# Side-chain replacements in a minibinder against RsmD

The target was RsmD, the 16S rRNA (guanine(966)-N(2))-methyltransferase of Seinonella peptonophila.

Target sequence: MRVISGECKGTRLQMVPGSHVRPTIDRVKESLFDLIGQRFSGGEVLDLFAGTGGLGIEALSRGMDRAFFVDQSNVSIHTIRENLSRTRLTKQADIFRGDARTACRLLEKQKRKFDLIFLDPPYQRPILLPIMKELTKRNLLKIDGMAVIESPHTVDLPEEIDSWVLRKQRSYGNTMITIYDCCQDVKGE

The site centered on a strand carrying Ile95, Phe96 and Arg97. Neighboring helices supplied Asn74 and Arg81 as well as Arg105, Leu106, Lys109 and Gln110. The binder was a 63-residue miniprotein that met this surface mainly through two helices.

Starting design: MTDQELLRLLGRLQEETSRRVKSEADANEAERIIAEAVDLLPDDVAGFRERLARLRRMLEAAQ

Predicted structure:
Amino acid sequence: MRVISGECKGTRLQMVPGSHVRPTIDRVKESLFDLIGQRFSGGEVLDLFAGTGGLGIEALSRGMDRAFFVDQSNVSIHTIRENLSRTRLTKQADIFRGDARTACRLLEKQKRKFDLIFLDPPYQRPILLPIMKELTKRNLLKIDGMAVIESPHTVDLPEEIDSWVLRKQRSYGNTMITIYDCCQDVKGE
Amino acid sequence: MTDQELLRLLGRLQEETSRRVKSEADANEAERIIAEAVDLLPDDVAGFRERLARLRRMLEAAQ
């Protein structure tokens, strides 16, 4: 596994030990960024079930300013730190070891918003729709920002959820990538 | 300190505990303290500050 493009292109990333963490393969990651943008002119990233940190790190390499990485597993947090060190992105990253909903509450209280949110929750827990509602309830995605969902191809996702409107879906084997735009402004932003 | 300054400090302590606390038991305790703290402002500043002090003590013990 490696950084595909940008300032850190070619840097190899460590995998999370243990079989319960499914990393996004390089081919899917490349196709995902073709859909959302090959280069960015700054912005904030939330990698909510970060695993290796591969998605957030790729976004930073391609020009995002900062990434906030969340994972409940100590092993994943260690892997994220190692990969940030390998890519020299440690100073552009924040790490939260804990539950995704607690992280969303903290981020909301801090009035943080993101241009790009990655959601790749474990497939065995049906938490995808609840966590999407948590993100919209707490208004963590900026207007014109994108939420990128990685899910099994068998999961039905709505055309709209609050301010999020489906932009695109693409299948890659048994994996579905779904992209939502945040299309409605919250007055006072 | 304003509530936003206190929340920023909580965020810094949270990030440091995520980075520096290694044992599963201590990481779970740090998460619990953070979860308790995040909703205490503005109503219970003293309780919030107590949680910050607990996180600081965990970081001192982790060195």

All structures and binding outcomes here were computed, and none was measured. Each mutant was made from, and compared with, the best design so far.

## E15I and I34M

The predicted effect of E15I and I34M on binding was strongly detrimental. Binder Glu15 had rested against target Asp94 and Ile95, and binder Ile34 against Phe96. The mutant could not be placed reliably on the target, so its contacts offered no explanation.

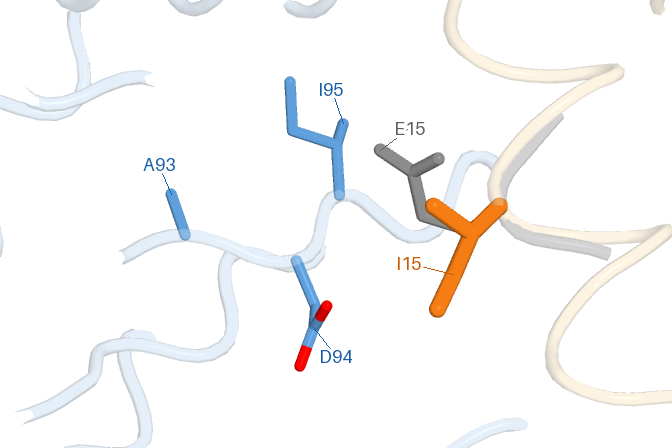
E15I is shown near target Ala93, Asp94 and Ile95, with the old side chain gray, the new one orange and target residues blue. Dashes in these pictures mark polar contacts in a single prediction; the text counts only contacts that most of the models share.

## E24Q

E24Q was predicted to be highly destabilizing for binding. Binder Glu24 had formed a hydrogen bond with target Asn74 and a salt bridge with Arg97. Glutamine, similar in shape but uncharged, kept only the hydrogen bond, suggesting that the charge mattered. Binder Glu15 and Ser18 also lost packing against the target strand.

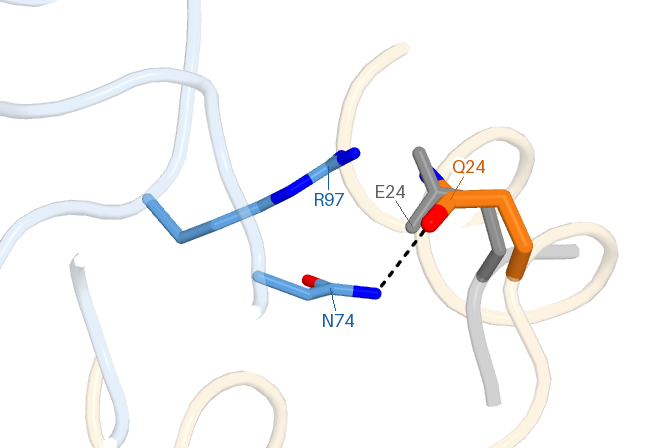
E24Q is shown with target Asn74 and Arg97.

## E31K

Relative to the starting design, E31K greatly reduced predicted binding. Binder Glu31 had paired with target Arg97, touched Gly98 and hydrogen-bonded to the Asp99 backbone. Lysine retained only the Gly98 contact and brought a positive charge close to Arg97. Repulsion was a likely cause, and the binder's Glu24 also lost its bond to target Asn74.

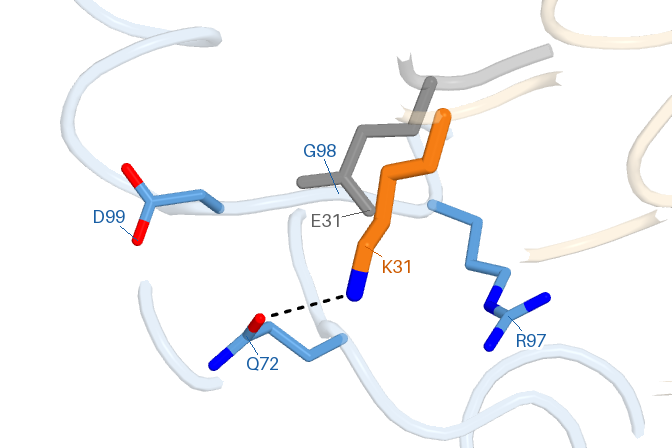
E31K is shown with target Gln72, Arg97, Gly98 and Asp99.

## K22Y and V38Q

With K22Y and V38Q, modelled binding was sharply diminished. Binder Lys22 had made a backbone hydrogen bond to target Asn74, while binder Val38 lay against Arg105 and Leu106. A polar glutamine may have suited that nonpolar contact poorly, but no dependable complex emerged and neither replacement was tested alone.

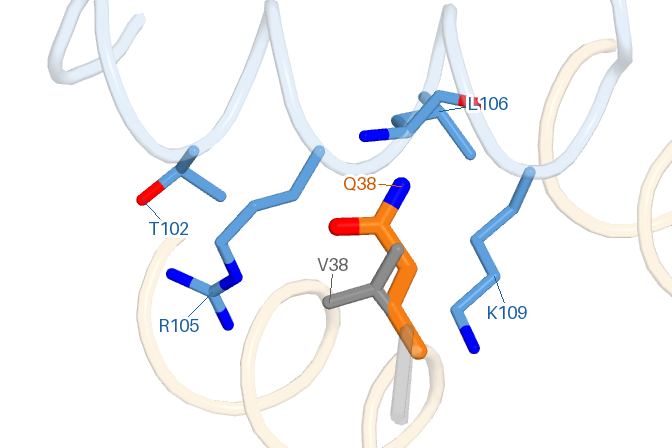
V38Q, overlaid on the earlier design's pose, is shown with target Thr102, Arg105, Leu106 and Lys109.

## Q4Y

The effect of Q4Y on predicted binding was detrimental. Binder Gln4 had hydrogen-bonded to the backbone of target Lys109. Tyrosine found no lasting contact, perhaps because its rigid ring could not reach where the flexible amide had.

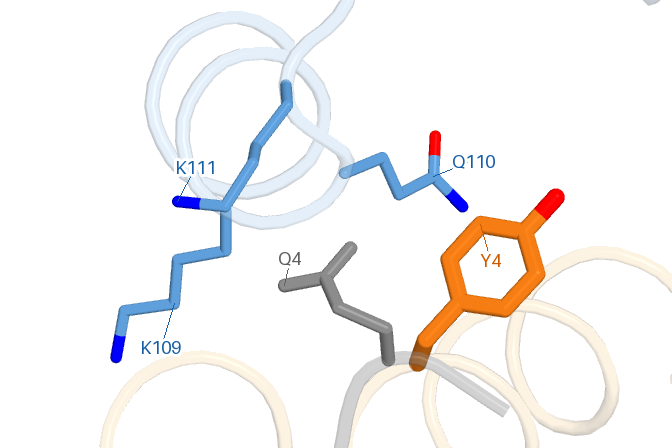
Q4Y is shown with target Lys109, Gln110 and Lys111.

## E15D and S23G

E15D with S23G was predicted to be about neutral for binding. Binder Asp15 gave up the packing against target Asp94 and Ile95 but formed a salt bridge with Arg81. Binder Ser23 had only grazed Asn74, and glycine made no persistent contact. The new bridge may have offset the lost packing and the approach of binder Arg19 to the like-charged Arg81. Neither replacement was kept.

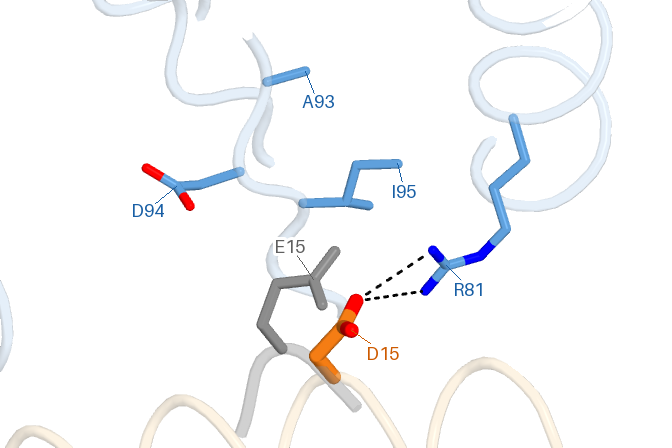
E15D is shown with target Arg81, Ala93, Asp94 and Ile95.

## S18L

S18L reduced the expected binding. Binder Ser18 had fitted against target Ile95, Phe96 and Arg97 and hydrogen-bonded to the Arg97 backbone. Leucine reached Ile77 and made a backbone bond to Arg81, but lost Phe96 and the bond to Arg97. Binder Leu7 and Glu31 lost hydrogen bonds too, as though the larger side chain had shifted the helices.

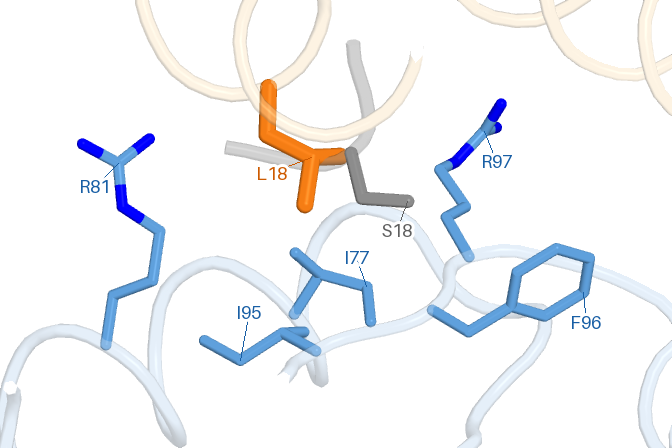
S18L is shown with target Ile77, Arg81, Ile95, Phe96 and Arg97.

## E15R and S18G

Predicted binding was greatly diminished by E15R and S18G. Binder Arg15 scarcely reached target Asp94 and Ile95, and binder Gly18 only brushed Ile77 and Arg81. Two neighboring holds on the strand had thus gone together. Glycine's weak helix propensity may have contributed, although the replacements could not be judged separately.

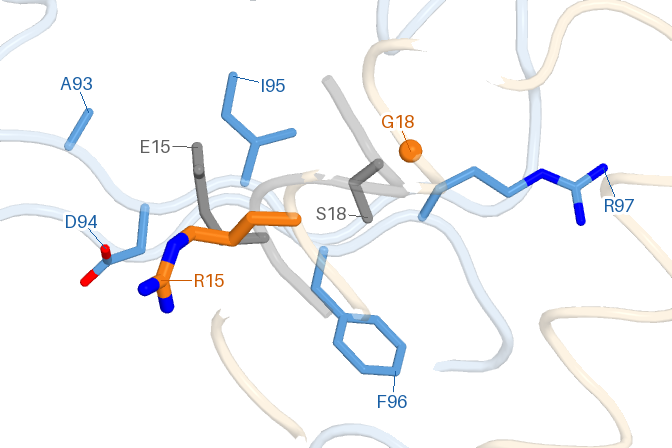
S18G and E15R are shown with target Ala93, Asp94, Ile95, Phe96 and Arg97.

## S18R and K22H

S18R and K22H had a strongly detrimental effect on computed binding. They replaced the binder's serine against the strand and its lysine near target Asn74 and Arg81. A long, positive arginine would plausibly fit badly near target Arg81 and Arg97, but the modelled complex was too uncertain to show this.

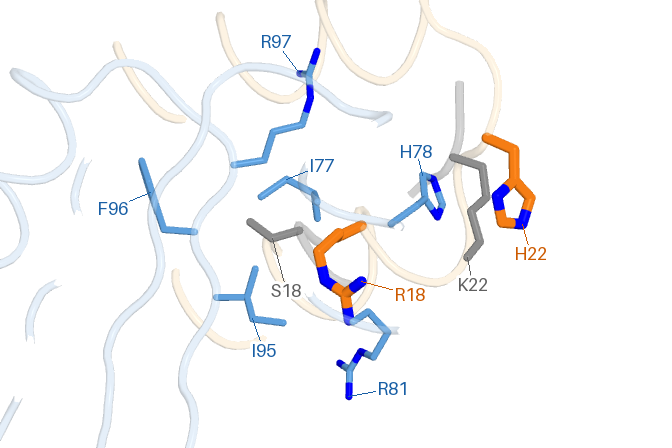
S18R and K22H are shown with target Ile77, His78, Arg81, Ile95, Phe96 and Arg97.

## Q4Y and G11R

Q4Y with G11R was predicted to destabilize binding severely. Binder Tyr4 again made no stable contact. Binder Gly11 had hardly touched target Gln110, whereas arginine reached Phe68 and Leu106 and paired with Asp94. Meanwhile, binder Leu7 lost its hydrogen bond to Gln110, and Glu15 and Ser18 lost strand packing. Because the loss exceeded that of Q4Y alone, the arginine probably disturbed more than it added.

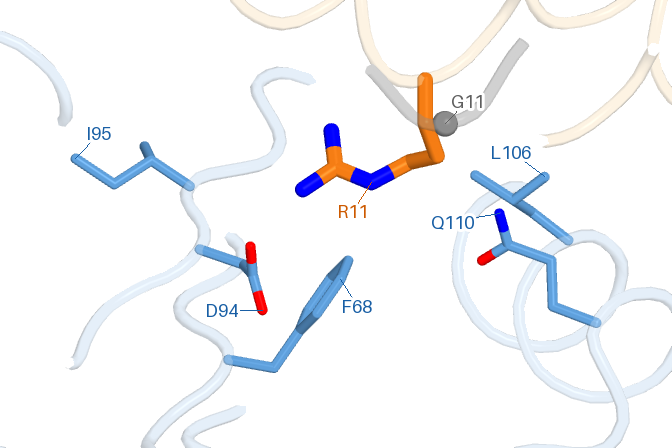
G11R is shown with target Phe68, Asp94, Ile95, Leu106 and Gln110.

## Q14L and E15G

Q14L and E15G reduced modelled binding by a large margin. Binder Gln14 had hydrogen-bonded to the target's Ile95 backbone and lain against Phe96 and Leu106. Leucine, which has no polar side-chain atoms, kept only Phe96, and binder Gly15 made no regular contact. Either loss could have loosened the first helix.

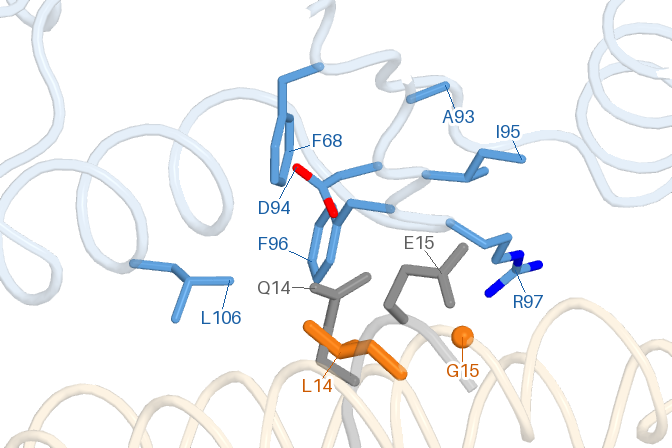
Q14L and E15G are shown with target Phe68, Ala93, Asp94, Ile95, Phe96, Arg97 and Leu106.

## N28D and I34S

Predicted binding was enhanced by N28D and I34S. At binder position 28, a hydrogen bond to target Arg97 became a salt bridge, while binder Ser34 largely gave up the isoleucine's contact with Phe96. The first helix also resettled: Gln4 and Gln14 lost their original hydrogen bonds, but Gln4 gained packing against target Gln110 and Lys111, and Leu7 against Leu106.

The added charge was a plausible source of the gain, though neither replacement was isolated. Both were carried forward in the best design so far.

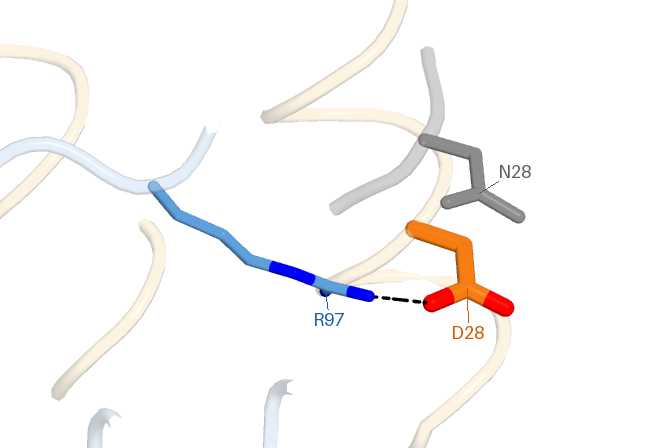
N28D is shown with target Arg97.

## E31M

The predicted effect of E31M on binding was favorable. In this background, binder Glu31 had a hydrogen bond to target Gln72 and a salt bridge with Arg97, and lay against Arg97 and Gly98. Methionine kept only the packing. With binder Asp28 already pairing with Arg97, a flexible nonpolar chain may have covered this spot without the cost of stripping water from another charge. E31M joined the best design so far.

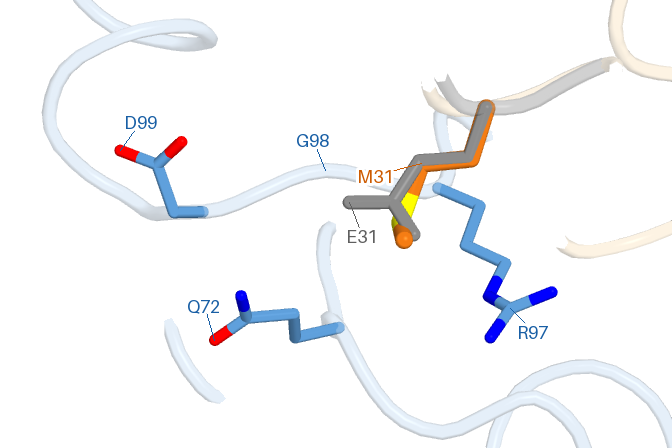
E31M is shown with target Gln72, Arg97, Gly98 and Asp99.

## M31D

M31D was strongly destabilizing for predicted binding. Binder Asp31 formed a salt bridge with target Arg97, as did binder Glu24, but the short aspartate no longer reached Gly98. Binder Arg8 also lost its hydrogen bond to Gln110, and Gln14 its packing on Arg97. Nonpolar coverage seemed to be worth more at position 31 than an ion pair.

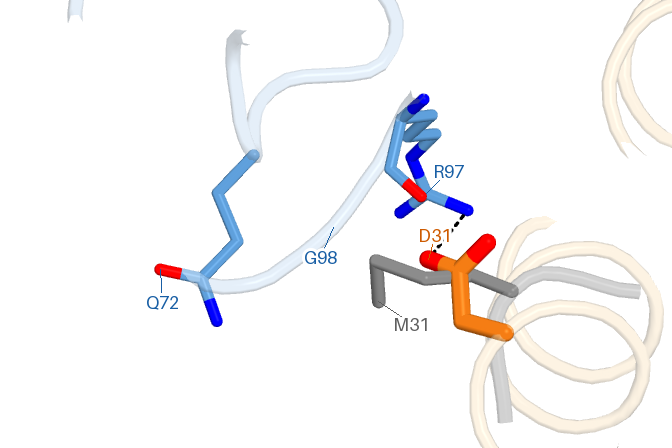
M31D is shown with target Gln72, Arg97 and Gly98.

## Q4L and M31Q

Compared with the best design so far, Q4L and M31Q reduced predicted binding. Binder Leu4 touched target Gln110 and Lys111 as glutamine had. Binder Gln31 preserved the packing on Arg97 and Gly98 and added a hydrogen bond to Arg97, while binder Asp39 gained a salt bridge with Lys109. These contacts did not explain the decline, though it was consistent with a nonpolar preference at position 31.

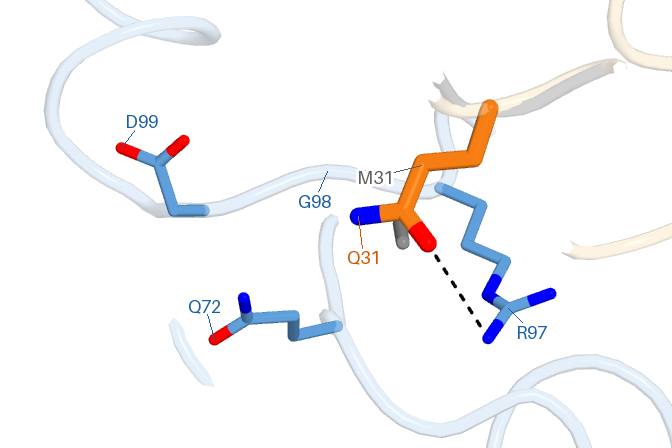
M31Q is shown with target Gln72, Arg97, Gly98 and Asp99.

## R8H

Modelled binding was essentially unaffected by R8H. Binder Arg8 had packed against target Gln110 and bonded to its backbone, but sat near the like-charged Arg112. Histidine kept the packing and lost both the bond and the charge conflict, while binder Gln4 picked up a bond to the Gln110 backbone. These changes may have balanced, and Arg8 was retained.

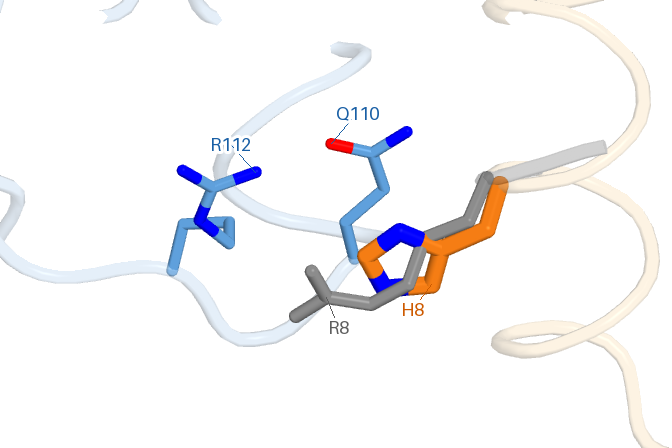
R8H is shown with target Gln110 and Arg112.

## E15S and L41W

The effect of E15S and L41W on expected binding was detrimental. Binder Glu15, by now paired with target Arg81 and resting on Ile95, gave way to a serine with only a backbone bond to Arg81. Binder Trp41 kept leucine's backbone bond to Lys109 and added packing there, while binder Arg8 lost its bond to Gln110. The missing salt bridge was a possible cause, but tryptophan's share was unknown.

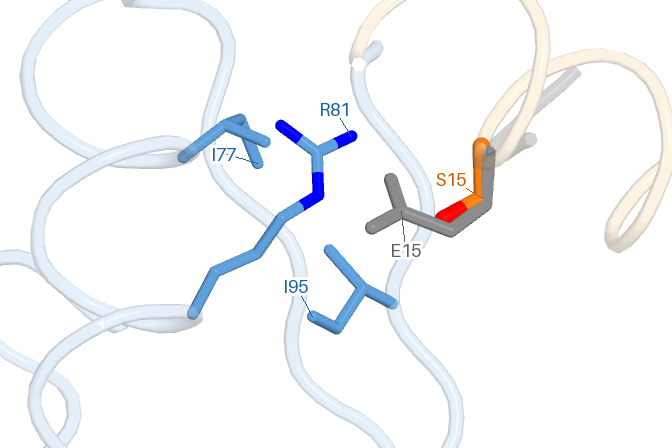
E15S is shown with target Ile77, Arg81 and Ile95.

## R8K

R8K was predicted to be roughly neutral for binding and was not adopted. Binder Lys8 still lay against target Gln110, without the hydrogen bond or the close approach to Arg112. Together with R8H, this suggested that arginine's hydrogen bond was dispensable.

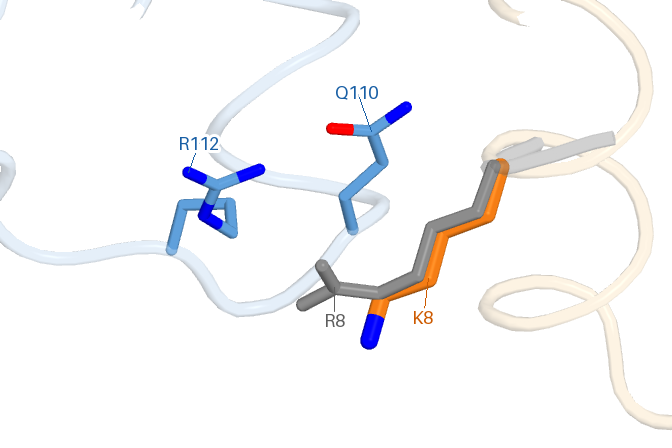
R8K is shown with target Gln110 and Arg112.

## What the target asked of a binder

The best design overall carried N28D, E31M and I34S. It had a confidently modelled interface and was predicted to bind better than the starting design.

Final design: MTDQELLRLLGRLQEETSRRVKSEADADEAMRISAEAVDLLPDDVAGFRERLARLRRMLEAAQ

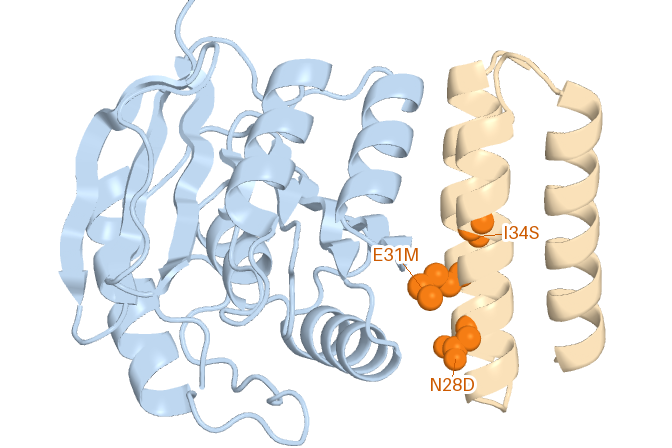
The final complex is shown with the target pale blue, the binder pale orange and the side chains that differ from the start as orange spheres.

The predictions favored a binder organized around target Arg97, with aspartate at position 28 supplying an opposite charge and methionine at 31 covering Arg97 and Gly98. Binder Gln14 and the backbone of Ala27 added hydrogen bonds to the same arginine. The support for Asp28 came only in combination with Ser34.

Other acidic binder residues met the surrounding positive charges: Glu15 paired with target Arg81, and Asp39 with Arg105. Every mutant that removed the acid at position 15 fared worse, although each had a second replacement. Glu24 mattered in the starting design but was not among the final contacts. Nonpolar Leu7 and Val38 covered target Leu106 and its neighbors, and position 8 accepted arginine, histidine or lysine against Gln110.

The predictions disfavored lysine or aspartate at binder position 31, tyrosine at 4, and bulky residues in place of Gly11 or Ser18. They also argued against adding salt bridges at the expense of existing packing, particularly around target Arg97.